Q: The target is the ENR1 protein.

Its sequence: LYRTPIYMLNRIIQLQAVLEVITNQTATALEFLARQSSQMREAIYQNRMALDYLLAEDGGVCGKFNLSNCCLQIDDNEKVVLKIAKEIRKIAHVPIQTWETT

The starting minibinder: GSLLEFEMDFSGLSAKTIAKFMLEFIKALRDELKKMAEKDVSSLEEIADMLSDSLQKVGDKYGIDVEVYKTSDNRIMISQTAKN

The predicted pose of the binder on its target:
């Protein structure tokens, strides 16, 4: 039997509905991940400051262990990830039917 | 039950990499669904094939292995695993 366009259209509509759900869920998960990553970065810097305080008479961690590259630079990705999450959430608000006309 | 099923394992990837991948992944998925709405798609296997080609290319860009296949209960599985 011929598979009707109506049957496959219903499947495509179901996929579009799933896309909206996963898009919003993904944006929410990324917002959580952004905060968790920022908290880990903050903890690493706080631990380094504590170590440098305890080792102050030795010249900090770098002085005590004679480290050649002692700059602690951990990227703060929170703003970038949150920006991307906003971009993703915008996708959820565009119905696929408008995609057919544009 | 959802027509699409997802499995994700991004172990070892940075939050920035995961975010960039997910944005491109969702855009690619949207674009493929738009193509399906514009042409006669005859089966779930055809849907899976169309998704697989596009989504695997996005995954390769970010070190993520993407697999797309039809399950025995007529759903589509999309697996996304970091290549570590």

A: All structures and binding effects here are computed rather than measured, and they may be mistaken.

Q: What does L23→M/I26→Q, in the binder's first helix, do?

A: The modelled interaction gets much weaker, and no reliable pose remains. Binder L23 lies against target I84, E87 and I88, and binder I26 against target T23, T26 and I91. Burying a polar glutamine there may be costly, though the methionine could contribute too.

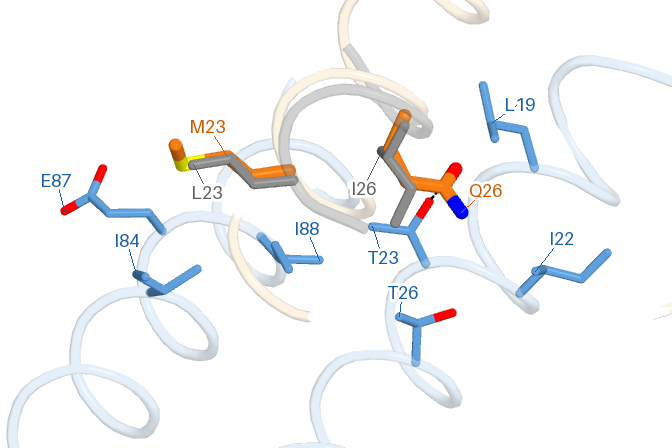
L23→M/I26→Q near target T23, T26, I84 and I88, with old side chains gray, new ones orange and target residues blue. Throughout, dashed lines are the polar contacts of just the one model drawn; the description keeps to bonds found in a majority of the models.

Q: And A19→Y/K27→L, on the same helix?

A: Predicted affinity decreases sharply, with no dependable pose. Binder A19 nestles among target L30, V81 and I84, while K27 only grazes target I91. Tyrosine is probably too big for the alanine's space.

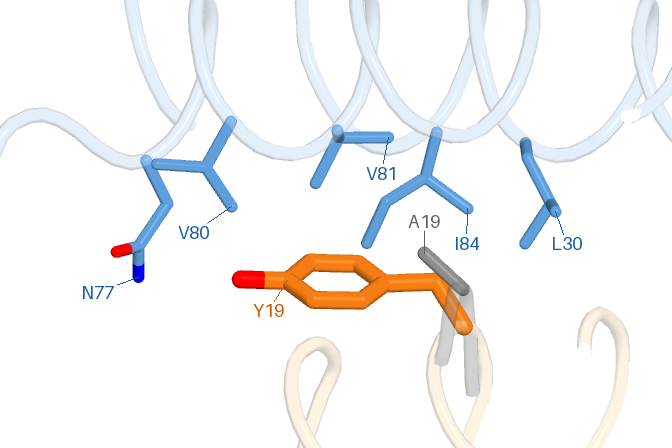
A19→Y with target L30, V81 and I84.

Q: What about K16→Q/I18→F/L29→N, also in the first helix?

A: This variant is predicted to bind far more weakly and cannot be placed with confidence. In the baseline, the best design so far, K16 meets target N77 and V80, I18 meets target L33, and L29 meets target L19. Swapping that leucine for polar asparagine is one plausible cause.

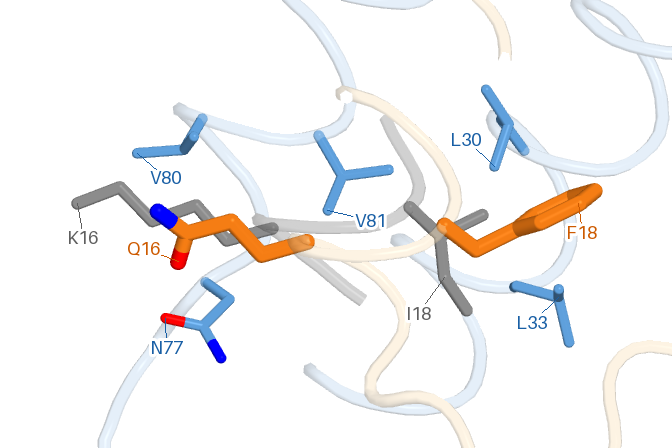
K16→Q/I18→F with target L33, N77 and V80.

Q: Suppose the step is A19→Y/R30→E?

A: Again the modelled interaction gets much weaker and the pose is uncertain. Besides the possible crowding at binder position 19, glutamate shortens and reverses the charge of a first-helix side chain that rests on target L19 and W99.

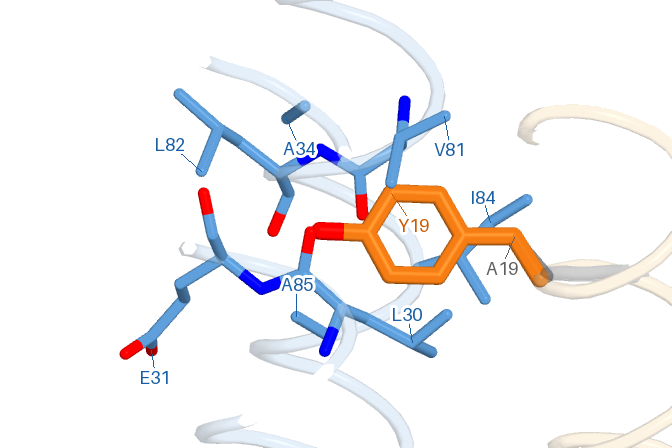
A19→Y, laid onto the earlier design's pose, with target L30, V81 and I84.

Q: How does I26→D/K34→F fare?

A: Predicted affinity falls steeply, leaving no trustworthy pose. Aspartate would put a charge where binder I26 fits between target T23, T26 and I91, which is likely unfavorable. Farther along the helix, phenylalanine replaces a lysine lying on target W99, with an effect that cannot be separated.

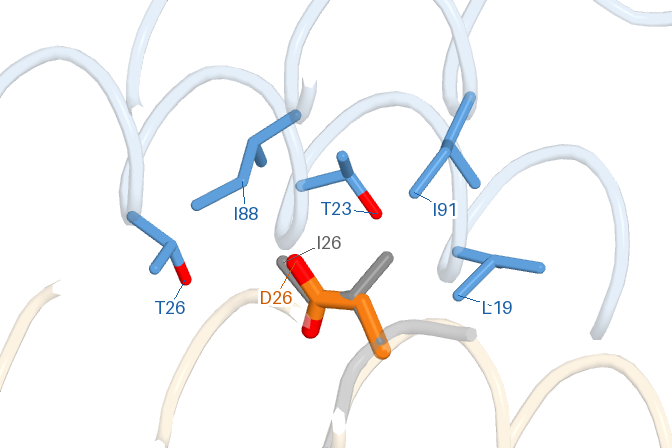
I26→D with target T23, T26 and I91.

Q: What happens with A19→M/S42→D?

A: The design is predicted to bind much more weakly, without a settled pose. Binder S42, in a loop, hardly reaches target M8. Suspicion falls more on position 19, where even flexible methionine may not fit.

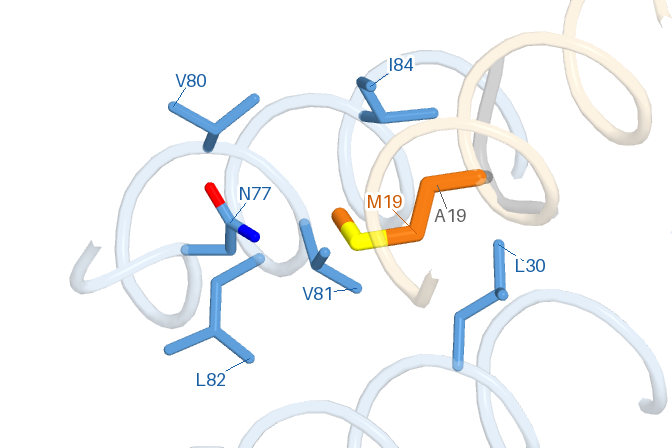
A19→M, laid onto the earlier design's pose, with target L30, V81 and I84.

Q: And L4→I/F6→M in the first strand, together with A15→I in the first helix?

A: Predicted affinity is about unchanged. Binder I4 keeps target L15 and V18, and M6 keeps target I22. Binder I15 adds target A34 and V81 to its contact with target L33, but binder I18 loses that leucine. These nonpolar swaps seem tolerated, perhaps with offsetting effects.

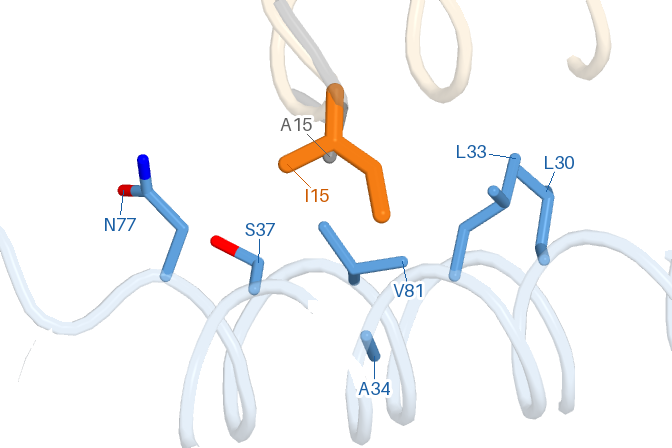
A15→I with target L33, A34 and V81.

Q: What does L4→Q/R30→Q/L44→K do?

A: The modelled interaction gets weaker. Binder Q4 gives up target L15 and V18, and Q30 keeps target L19 but loses W99. Position 44, in the second helix, has no lasting contact either way. The lost nonpolar packing probably explains the decline.

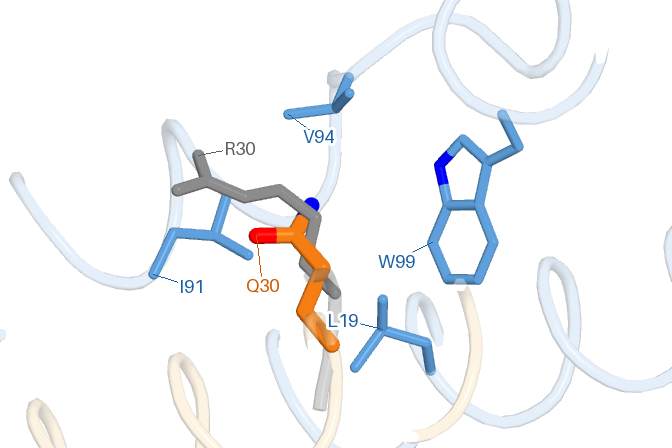
R30→Q with target L19 and W99.

Q: What about L4→A with the first-helix mutations L33→K/E38→L?

A: Predicted affinity decreases. Binder A4 only brushes target V18, K33 trades target L15 and L19 for polar Q16, and L38 loses a faint contact with target E100. Binder A15 and I18 also leave target L33, and R30 leaves target L19. Hydrophobic coverage thins, which may account for the result.

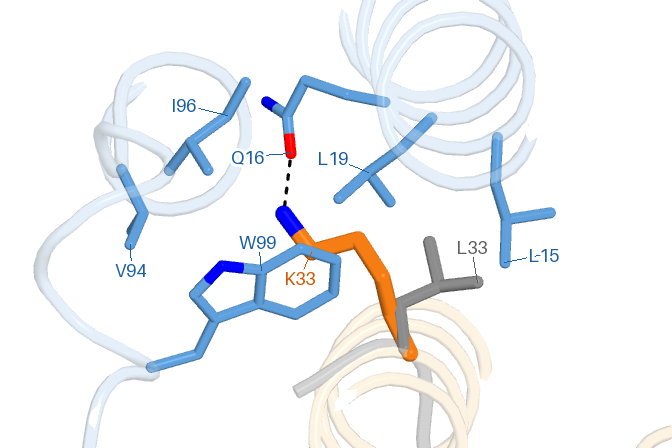
L33→K with target L15, Q16 and L19.

Q: How about F6→L/A19→M/K20→V?

A: The modelled interaction gets far weaker, with no credible pose. Binder F6 covers target I22, and first-helix K20 just skims target I84. Every variant enlarging A19 has lost its pose, suggesting a tight space, although each carries other mutations.

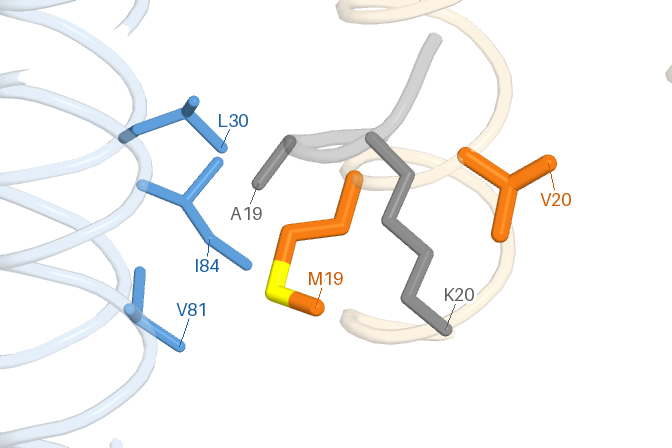
A19→M/K20→V with target L30, V81 and I84.

Q: And V41→I/S43→T, in the loop after the first helix?

A: Predicted binding stays about level. Binder I41 grazes target M8 as valine does, T43 loses a similarly faint touch, and binder A37 gains target I12. Such conservative changes at the rim appear to matter little.

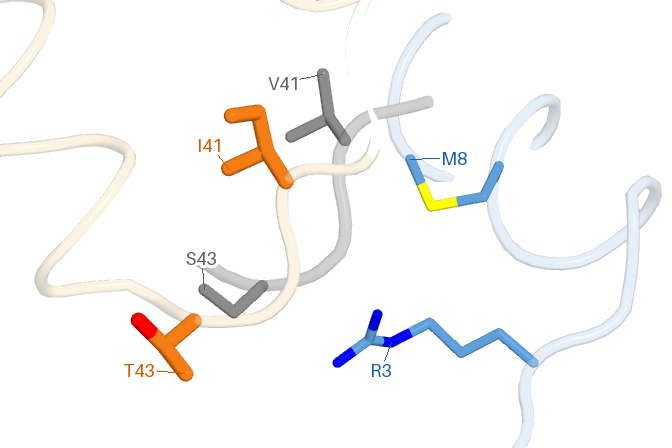
V41→I/S43→T with target R3 and M8.

Q: What comes of K20→I/R30→M?

A: It is predicted to bind more weakly. Binder I20 remains marginal to target I84, while M30 keeps target L19 and W99 and adds I91. Elsewhere, binder I18 loses target L33, and binder L33 loses target L19. Those losses may outweigh the gain, but the contacts give no clear answer.

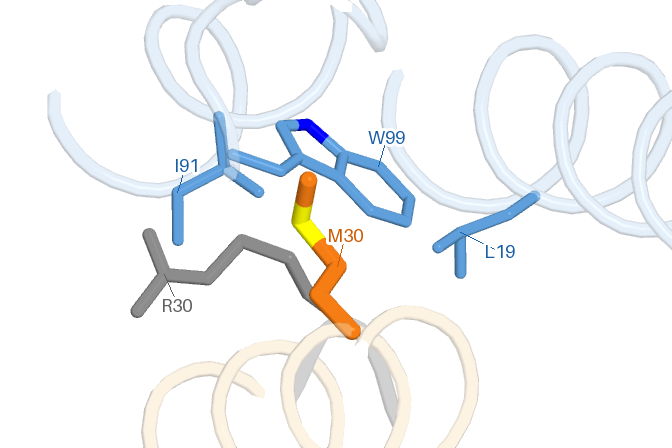
R30→M with target L19, I91 and W99.

Q: What about L4→V/L23→M/L33→R?

A: Predicted affinity decreases greatly. Binder V4 loses target L15, and M23 loses target E87. Binder R33 keeps target L15, reaches W99 and hydrogen-bonds to Q16, but leaves L19. The hydrogen bond apparently cannot make up for the combined changes in packing.

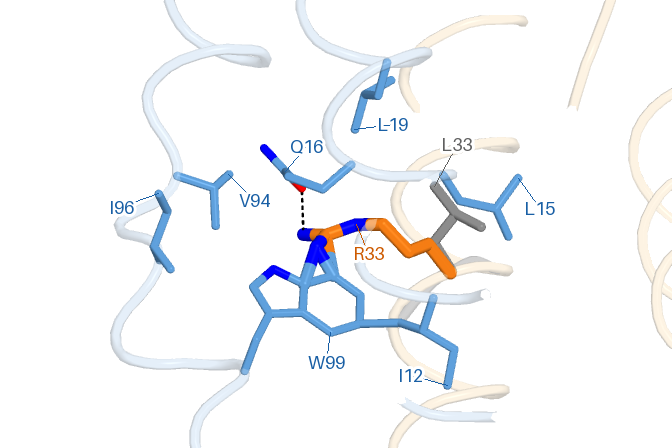
L33→R with target L15, Q16, L19 and W99.

Q: And L3→P, in the opening loop, with I26→L?

A: The modelled interaction gets stronger, and this becomes the baseline. Binder P3 adds target V18 to its contact with target L15. Binder L26 keeps target T23 and T26 but drops I91. Elsewhere, binder L44 now lies against target R11, and the backbone of N74 hydrogen-bonds to that arginine. Proline may steady the loop while leucine keeps position 26 nonpolar, but neither can be credited alone.

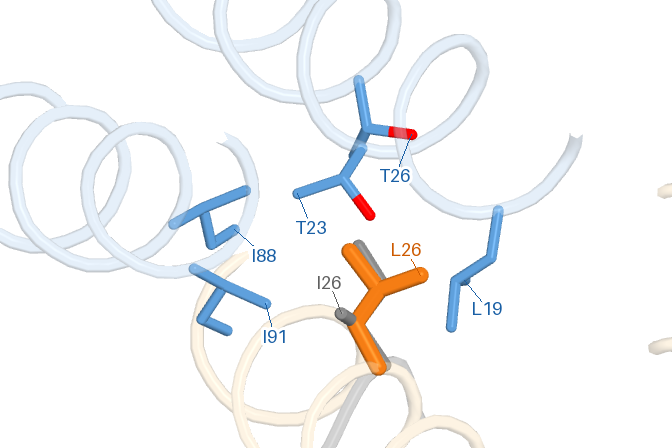
I26→L with target T23, T26 and I91.

Q: From there, what does A15→L/K34→R/N74→D do?

A: The design is predicted to bind more tightly, so these mutations join the baseline. Binder L15 reaches target V81 as well as target L33. Binder D74, in the third strand, keeps the backbone hydrogen bond to target R11 and adds a salt bridge with target R3. R34 only skims target Q16 and V94, while R30 gains target I91. The charge pair may be important, since isoleucine at 15 also reached V81 in a step with no net gain.

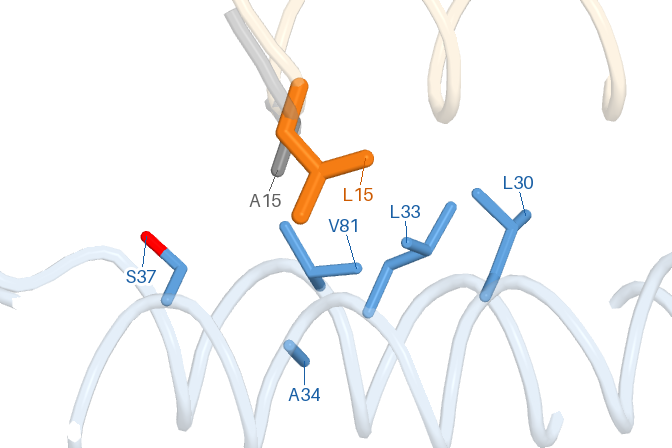
A15→L with target L33 and V81.

Q: How does L33→F/M36→E/I76→L turn out?

A: The modelled interaction gets much weaker, and the pose shifts. Binder F33 keeps target L15 and L19 but loses Q16. E36, in the first helix, lets go of target I12, and L76, in the third strand, of target L15. Binder R30 gains target L19, but L44 loses target R11 and I47 loses target M8. Extra bulk, charge and altered branching may together unseat this mostly nonpolar patch.

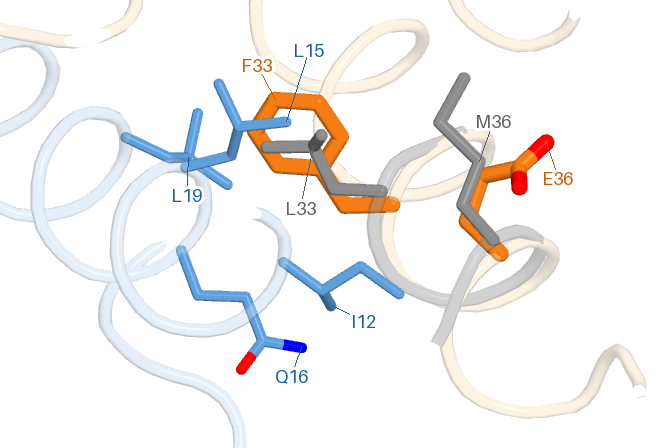
L33→F/M36→E with target I12, L15, Q16 and L19.

Q: What about M36→K/L44→W?

A: Predicted affinity holds roughly steady, so the baseline stays. Binder K36 still lies on target I12, probably through its hydrocarbon stem, and W44 adds target L15 to R11. Other contacts reshuffle, with binder R30 gaining target L19 as binder L33 loses it.

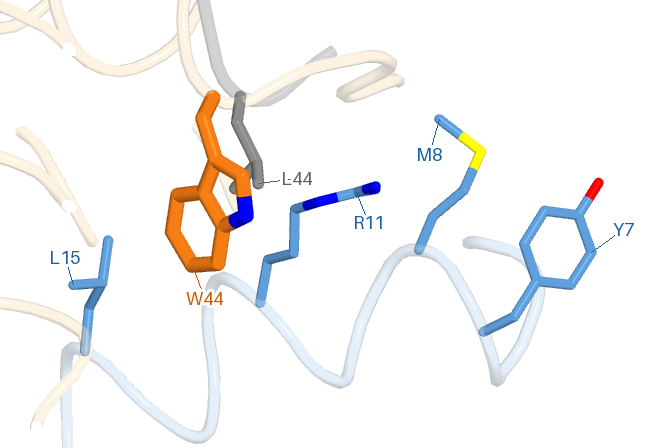
L44→W with target R11 and L15.

Q: And K16→E/Q56→K?

A: The modelled interaction is about as strong as before, and neither mutation is kept. Binder E16 retains target V80 but loses N77, while binder L4 gains target I22. Position 56, in the second helix, stays clear of the target. A positive charge at 16 seems dispensable.

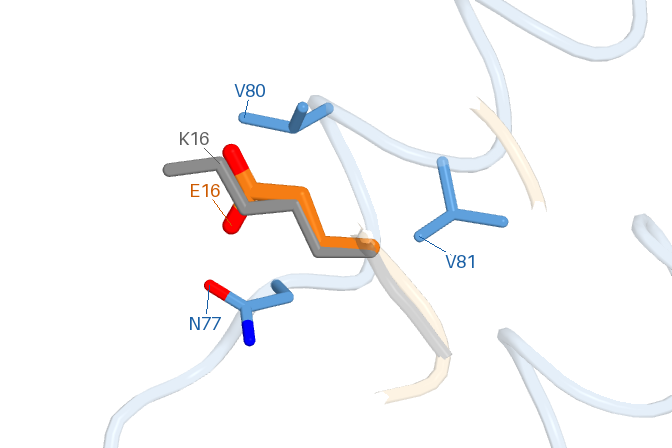
K16→E with target N77 and V80.

Q: Which design is best overall?

A: The one carrying L3→P/A15→L/I26→L/K34→R/N74→D. It is predicted to bind much more tightly than the start, with a confidently modelled interface.

Its sequence: GSPLEFEMDFSGLSLKTIAKFMLEFLKALRDELRKMAEKDVSSLEEIADMLSDSLQKVGDKYGIDVEVYKTSDDRIMISQTAKN

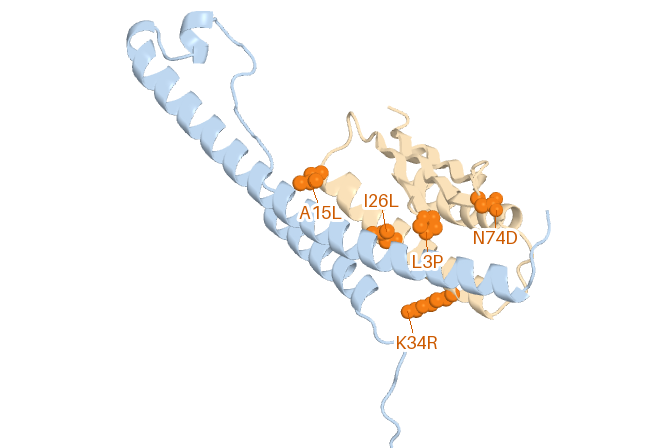
The whole final complex, with the target pale blue, the binder pale orange and side chains that differ from the start as orange spheres.

Q: What does this target want from a binder?

A: The predictions favor a largely nonpolar helix face laid along the target's helices, though every step combines mutations, so single-position preferences are inferences. That face has leucine at binder position 15 against target L33 and V81, a small alanine at 19 among target L30, V81 and I84, and leucine at 23 against target I84, E87 and I88. Binder M22 and L26 cover target T26, with L26 also on T23. Binder L29 and L33 cover target L19, and M36 supplies a long side chain for target I12.

Beside the helix, the predictions favor nonpolar residues at binder positions 3, 4 and 6 over target V18 and I22, and at 47 and 76 over target L15. Binder D74 offers an acidic partner for target R3 and a backbone hydrogen bond to R11, and arginine is best retained at 30.

The changes to avoid are those that accompany weaker predicted binding: bulk at binder position 19, polar or charged residues at 26 and 29, charge or an aromatic ring at 33, glutamate at 36, methionine at 23, and small or polar residues at 4. Positions 41, 43 and 56 appear more forgiving.